Researcher: The target is a DUF4202 domain-containing protein from Actinomycetota. Its site is mostly helical, with many arginines and lysines around a few hydrophobic residues.

Target sequence: MDEVSDSGGVAESRAAIDAANAADPRSHDSEPLALAQGRRAEEWVVRLDPEASDALRLAARAHHLRRWALPRSDYPEGRTGYLRWRRAQRERHARDLAAILDEARVDGSVASRATQIVTKRGLGSDPEVQTFEDAVSLTFLETELRPVLDRLDDDTKAADIVAKTLAKMSAAGREQAAQVAATLGERSRRVFAEAEEAFAREGGNTG

Starting minibinder, 69 residues: DPYGSYSREEEQAYNEIEDLVAAYYERRGIEISAEEMHEIQKAYFEMFEEYAKKGRVKEFFRKLRKKLR

Here is the predicted structure of the unmutated complex.
């Protein structure tokens, strides 16, 4: 297979992901939210692993692909309803990503790997899935932490959310998270510090 | 969306439970509704949480795989 053909398919796929995410009616700094999040997550992947595969980069860029199209309200209330919605979101992201990659004629092994990563199949033992989770979590801190603080108006609840985010990250990812939080202002730093304490109380050495 | 009220372990457990239950009914050719699947999932997930509080997650899944075989 011609390497130029593979490069063209990856570039075409990235453009298609961006085009789909550009339709997000939600915003971050005057950009569609999912678009900003996809770009930033891929940037984090590359910073965390300069030799990141095309599959991992594409999965990161697509991690919120058309997320607004599957409303939480279609799912039962409560924790298990929330987890069901989260699984449905990841499966939808995987399905939509697979369709984009197939249309661009991306190599089948790359496409299969990207859809595995975006659904987080690897049960926490796969280093690429861990890099993906780190990147998505760092992107969350950069793009959604302040809106969460504003919406909840309850720093203790916000700290619990951040603590659960930290629990999904590697140690290297958590080190970067502290640096990101430091850039977001005094309230974010206080909430992050409380989250680190809560993370430690709930077995924070497992990750 | 990573800011929900769940841990990595909870999400992984939920997904594994769903896979095991779905495979069980698929092997037997039994269709169940999304609502029936949710209630089954909820029941097993509540059991998982009880086992997890006691550090017995491996035992929970060993028993679940045996029951759903």
């Amino acid at each position: 297979m011609d390497e130029v053909s593979d490069s063209g398919g990856v570039a075409e796929s990235r453009a298609a992901i961006d085009a789909a995410n550009a339709a997000d009616p939600r915003s971050h700094d005057s950009e569609p939210l999912a678009l900003a999040q996809g770009r930033r997550a891929e940037e984090w992947v590359v910073r965390l692993d300069p030799e990141a595969s095309d599959a991992l980069r594409l999965a990161a860029r697509a991690h919120h692909l058309r997320r607004w199209a599957l409303p939480r309200s279609d799912y039962p209330e409560g924790r298990t309803g929330y987890l069901r919605w989260r699984r449905a979101q990841r499966e939808r992201h995987a399905r939509d990503l697979a369709a984009i990659l197939d249309e661009a004629r991306v190599d089948g092994s790359v496409a299969s790997r990207a859809t595995q990563i975006v659904t987080k199949r690897g049960l926490g033992s796969d280093p690429e899935v861990q890099t993906f989770e780190d990147a998505v979590s760092l992107t969350f801190l950069e793009t959604e932490l302040r809106p969460v603080l504003d919406r909840l108006d309850d720093d203790t609840k916000a700290a619990d959310i951040v603590a659960k985010t930290l629990a999904k990250m590697s140690a290297a990812g958590r080190e970067q998270a502290a640096q990101v939080a430091a850039t977001l202002g005094e309230r974010s730093r206080r909430v992050f510090a409380e989250a680190e304490e809560a993370f430690a109380r709930e077995g924070g050495n497992t990750g | 969306d990573p800011y929900g009220s769940y841990s990595r372990e909870e999400e992984q457990a939920y997904n594994e439970i769903e896979d095991l239950v779905a495979a069980y009914y698929e092997r037997r050719g039994i269709e169940i509704s999304a609502e029936e699947m949710h209630e089954i999932q909820k029941a097993y997930f509540e059991m998982f949480e009880e086992y997890a509080k006691k550090g017995r997650v491996k035992e929970f899944f060993r028993k679940l795989r045996k029951k759903l075989r």

Modeller: The binder meets that site with an N-terminal loop and two helices. All structures and outcomes here are computed predictions, with no binding measurements behind them.

Researcher: The first trial is Y6V, in the binder's loop. The tyrosine lies against target Y82, L83, R86 and K168, hydrogen bonding to the last two. How does valine fare?

Modeller: The calculation favors it, so this becomes the parent, the best design so far and the base for further replacements. Valine keeps only the contacts with target Y82 and L83, while binder S5 gains one with target I161, and binder K42 with target T80. A compact side chain may seat the loop better.

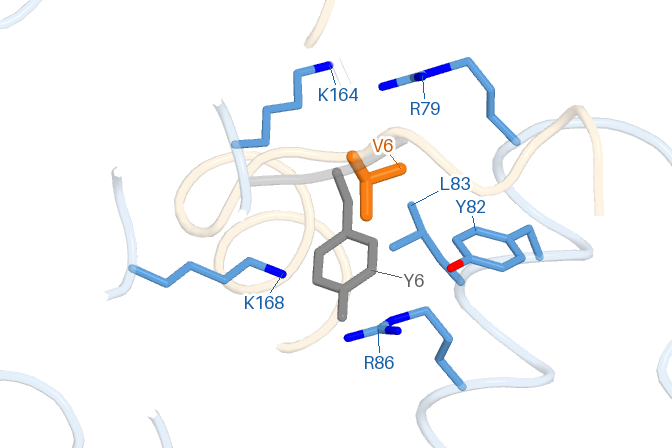
Y6V, with the old side chain gray, the new one orange, and target residues including Y82, L83, R86 and K168 blue. Throughout, dashed lines are the polar contacts of just the one model drawn; only those that persist from model to model count as bonds in the text.

Researcher: E18, in binder helix 1, rests against target R87 and forms a salt bridge with it. What about E18I?

Modeller: It is disfavored, and the parent stays. Isoleucine still touches target R87 but cannot pair with its charge, which probably explains the cost.

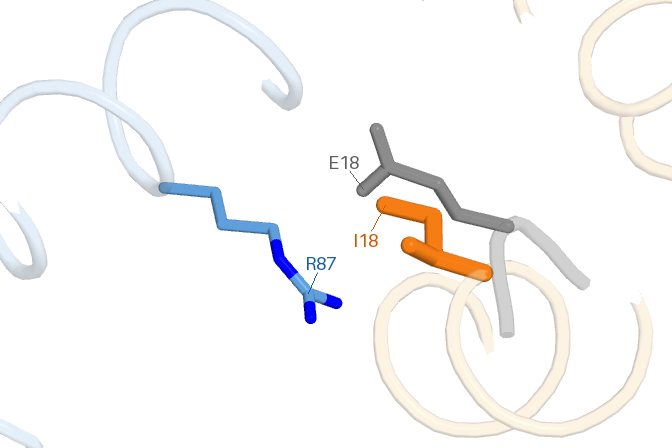
E18I beside target R87.

Researcher: In binder helix 2, H38 contacts target P76, T80 and R84. What does H38Y do?

Modeller: The calculation has no real preference, so histidine stays. Tyrosine keeps those contacts and hydrogen bonds to target T80. Binder N15 gains hydrogen bonds to target R87 and R90, while binder S5 leaves target I161. The gains and losses may cancel.

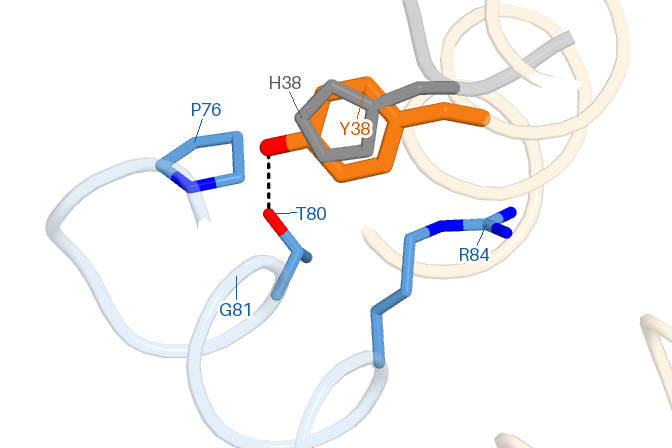
H38Y with target P76, T80, G81 and R84.

Researcher: The binder's V6 sits against target Y82 and L83. How does V6M compare?

Modeller: It is strongly disfavored and dropped. The binder can no longer be placed reliably, so its contacts are unknown. Hydrophobicity alone seems insufficient here; valine's short, branched shape may matter.

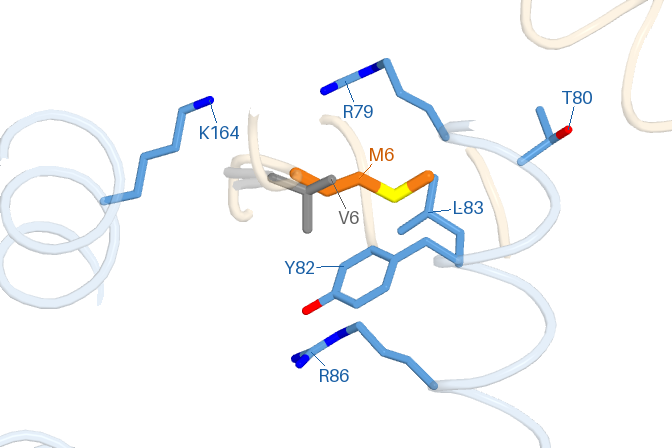
V6M laid onto the parent's pose, near target Y82, L83 and R86.

Researcher: R8Q and A34S come together. R8, in binder helix 1, contacts target L123 and K168 and bonds to the latter's backbone. A34, in binder helix 2, just grazes target R84. What happens?

Modeller: The pair is favored and carried forward. Glutamine keeps only a contact with target K168, without the hydrogen bond, and serine remains at the edge of target R84. Removing a positive charge near a basic surface may help, but neither replacement can be credited alone.

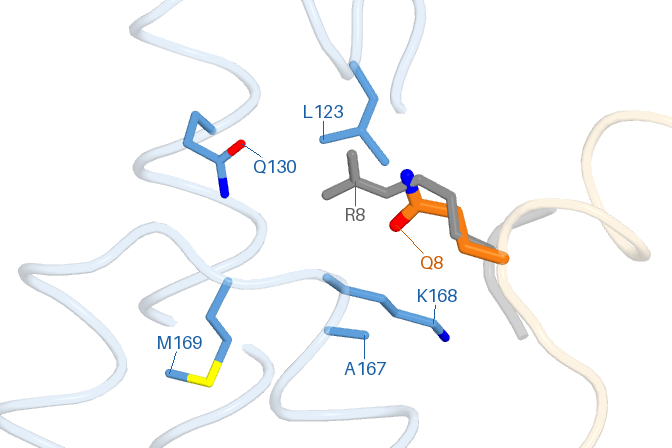
R8Q with target L123, Q130, A167, K168 and M169.

Researcher: What of Y14Q with D19L, both in binder helix 1? The tyrosine covers target T80, L83 and R84, and the aspartate pairs with target R87.

Modeller: The calculation heavily disfavors them, and neither is kept. No dependable bound arrangement emerges. Losing the aromatic surface, the salt bridge or both could be responsible.

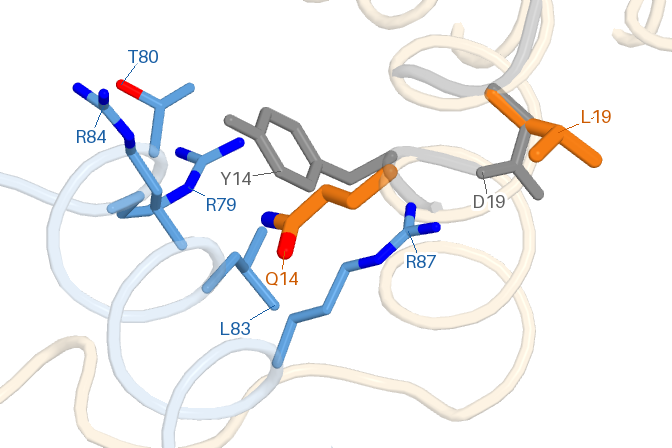
Y14Q and D19L laid onto the parent's pose, near target T80, L83, R84 and R87.

Researcher: Q41, in binder helix 2, has no consistent contact with the target. How does Q41E turn out?

Modeller: It is strongly favored and joins the parent. Glutamate forms a salt bridge with target R84. Binder S34 and H38 gain hydrogen bonds to target R84 and T80 respectively, and binder N15 takes over from binder E18 in lying against target R87. Since the side chain hardly changes size, the added charge is the likely cause, perhaps anchoring helix 2.

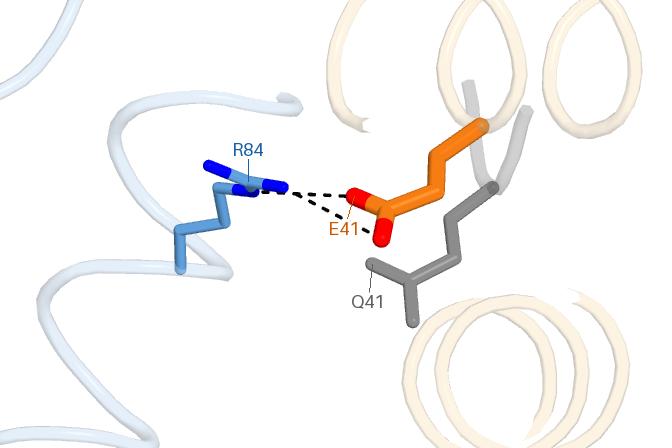
Q41E beside target R84.

Researcher: Its neighbor in the binder, K42, leans on target T80. What is the prediction for K42E?

Modeller: This one is disfavored by a wide margin, so lysine stays. The glutamate contacts and pairs with target R84, but the binder shifts. Despite new contacts with target R86 and L123, binder Y3 leaves target V148, and binder S5 loses its hydrogen bonds to target D160 and K164. The new salt bridge may pull the binder out of position.

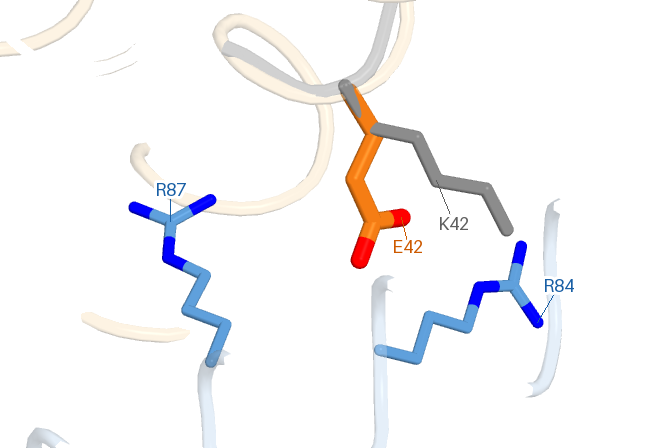
K42E with target R84 and R87, the parent laid onto the new pose.

Researcher: The next trial is Y14S, replacing the binder ring that spans target T80, L83 and R84. What is the result?

Modeller: The calculation strongly disfavors it, and tyrosine is retained. Serine reaches only target L83, and contacts made by binder Y3, E11 and S34 are lost too. The broad ring probably supports the surrounding interface, which would also fit the trial containing Y14Q.

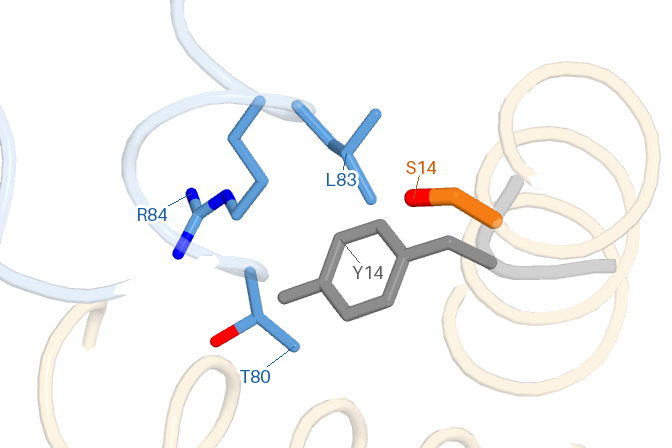
Y14S with target T80, L83 and R84.

Researcher: And M37V with H38L, in binder helix 2? The methionine only brushes target R84, while the histidine contacts target P76, T80 and R84 and hydrogen bonds to the threonine.

Modeller: Together they are heavily disfavored, leaving the parent unchanged. Valine remains marginal, and leucine keeps target P76 and R84 but loses T80 entirely. That loss is a plausible cause, although valine's low helix propensity could also contribute.

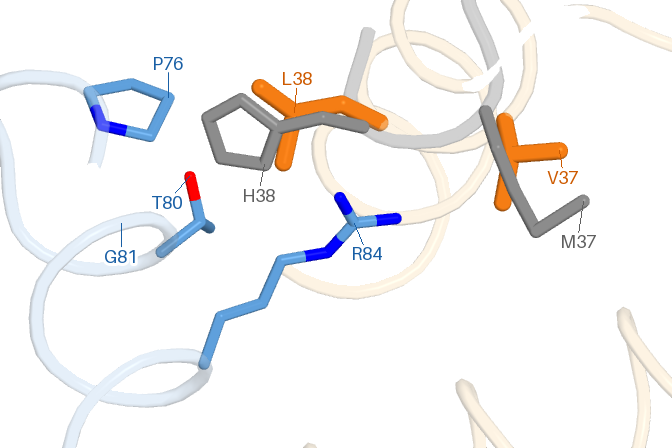
H38L and M37V with target P76, T80, G81 and R84.

Researcher: V6Y restores the binder's original residue where valine touches target Y82 and L83. How does it do in this parent?

Modeller: It is disfavored, so valine remains. Tyrosine keeps those neighbors and recovers its contacts and hydrogen bonds with target R86 and K168. As in the first trial, a compact fit appears to be worth more than those bonds.

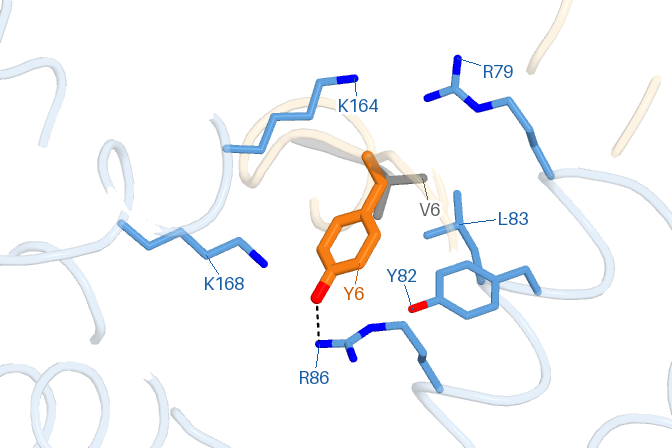
V6Y among target Y82, L83, R86 and K168.

Researcher: E11, in binder helix 1, lies on target L83 and bridges to target R86 and R90. F45, in binder helix 2, contacts target T80 and L83. What follows from E11D with F45H?

Modeller: The calculation disfavors the pair sharply, and both are discarded. Aspartate keeps the salt bridges but loses target L83, while histidine keeps the ring contacts and adds a hydrogen bond to target T80. The binder's loop loses its contact with target V148 and its bonds to target D160 and K164. Poorer hydrophobic cover of target L83 may be responsible, through either replacement.

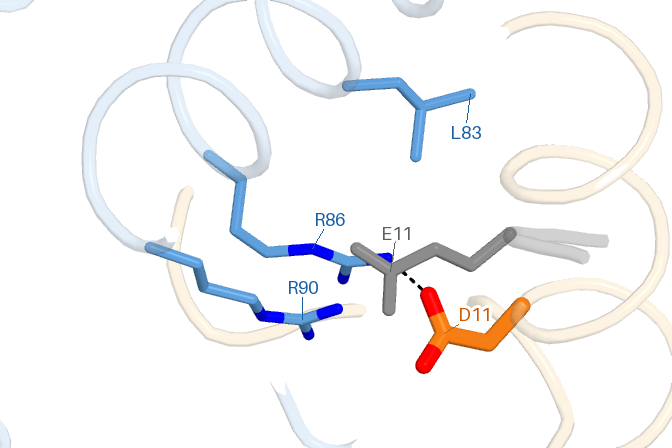
E11D with target L83, R86 and R90.

Researcher: H38Y comes up again. The binder's histidine still touches target P76, T80 and R84, now with a hydrogen bond to the threonine. What is the outcome?

Modeller: Here it is strongly disfavored and is not kept. Tyrosine preserves those interactions and also reaches target G81, bonding to its backbone. Binder Y3 gains a bond to target R151, and binder E18 replaces binder N15 against target R87. These contacts don't explain the drop. The same replacement is neutral before R8Q, A34S and Q41E, so its effect seems to depend on the background.

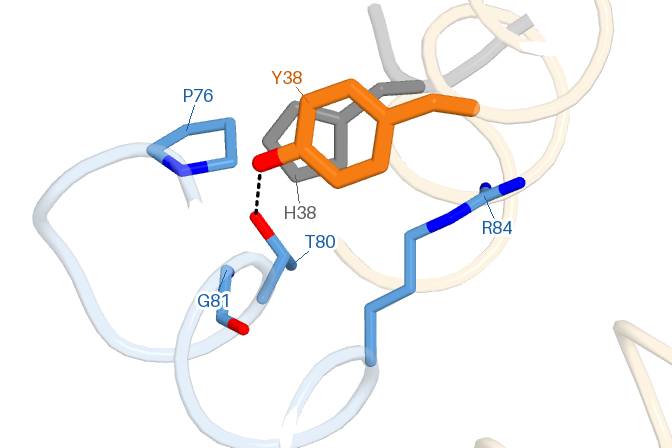
H38Y in the current parent, with target P76, T80, G81 and R84.

Researcher: How about E11P, at the binder glutamate that touches target L83 and pairs with target R86 and R90?

Modeller: Proline is heavily disfavored, and glutamate stays. The prediction gives no trustworthy placement. Proline removes the charge and lacks the backbone hydrogen used in helical bonding, so both the interface and the helix may suffer.

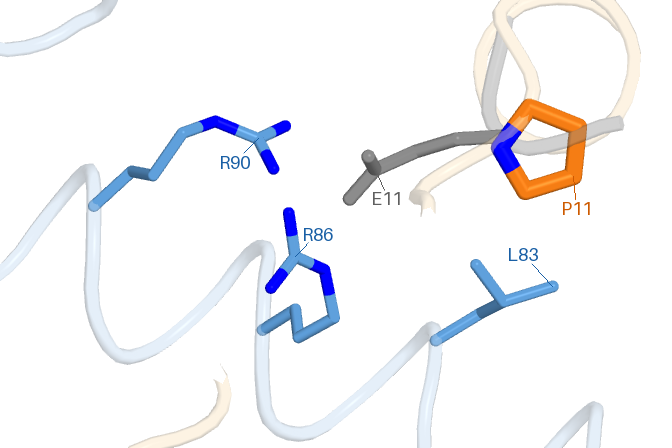
E11P laid onto the parent's pose, near target L83, R86 and R90.

Researcher: S7, in the binder's loop, scarcely reaches target K164. What comes of S7T?

Modeller: It is neither favored nor disfavored, so the parent stands. Threonine settles against target K164, but that small extra contact apparently adds little.

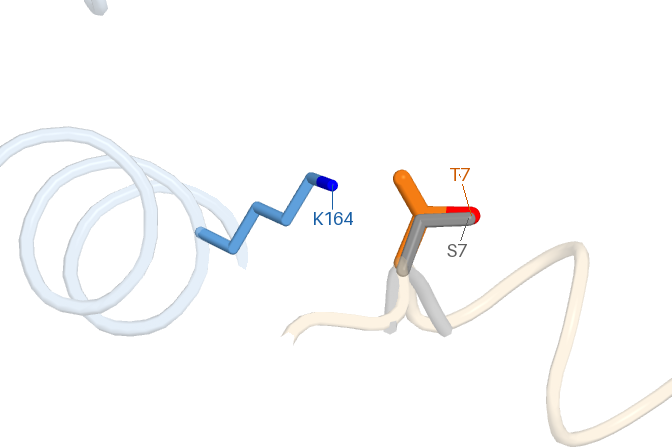
S7T beside target K164.

Researcher: E49, in binder helix 2, makes a salt bridge with target R79. How does E49H fare?

Modeller: It comes out about level with the parent and is not adopted. Histidine has no lasting target contact, while binder V6 gains one with target R79. This salt bridge seems dispensable, perhaps because binder E10 also pairs with that arginine.

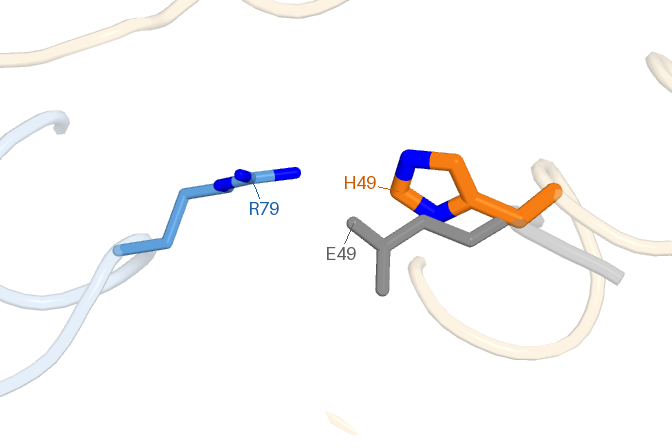
E49H beside target R79.

Researcher: Which design is best overall?

Modeller: The one carrying Y6V, R8Q, A34S and Q41E. The calculation strongly favors it over the start and predicts its interface with confidence.

Final sequence: DPYGSVSQEEEQAYNEIEDLVAAYYERRGIEISSEEMHEIEKAYFEMFEEYAKKGRVKEFFRKLRKKLR

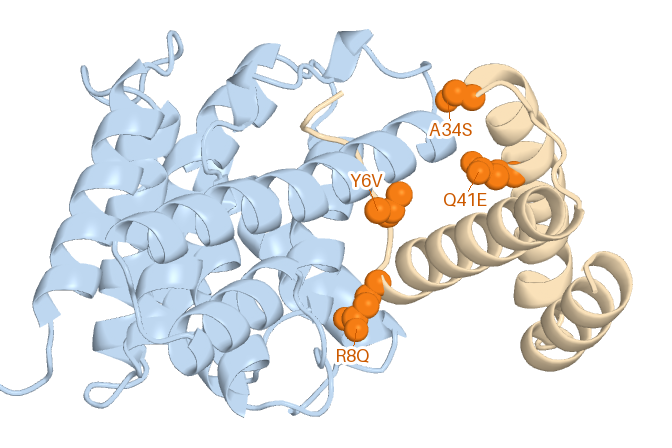
The final complex, with the target pale blue, the binder pale orange, and side chains that differ from the start as orange spheres.

Researcher: What does this target want from a binder?

Modeller: The predictions favor well-placed acidic side chains facing its arginines: binder E41 at target R84, binder E18 at target R87, and probably binder E11 at target R86 and R90. Around target T80, Y82 and L83, they favor a compact valine at binder position 6, a broad aromatic at 14 and histidine at 38. Binder F45 covers the same patch, though its contribution is not isolated.

They disfavor larger residues at binder position 6, a small polar one at 14, proline at 11 and glutamate at 42. Several disfavored designs also loosen the loop contacts of binder Y3 and S5, so those look worth preserving. An added hydrogen bond or salt bridge appears to help only when the rest of the binder stays seated.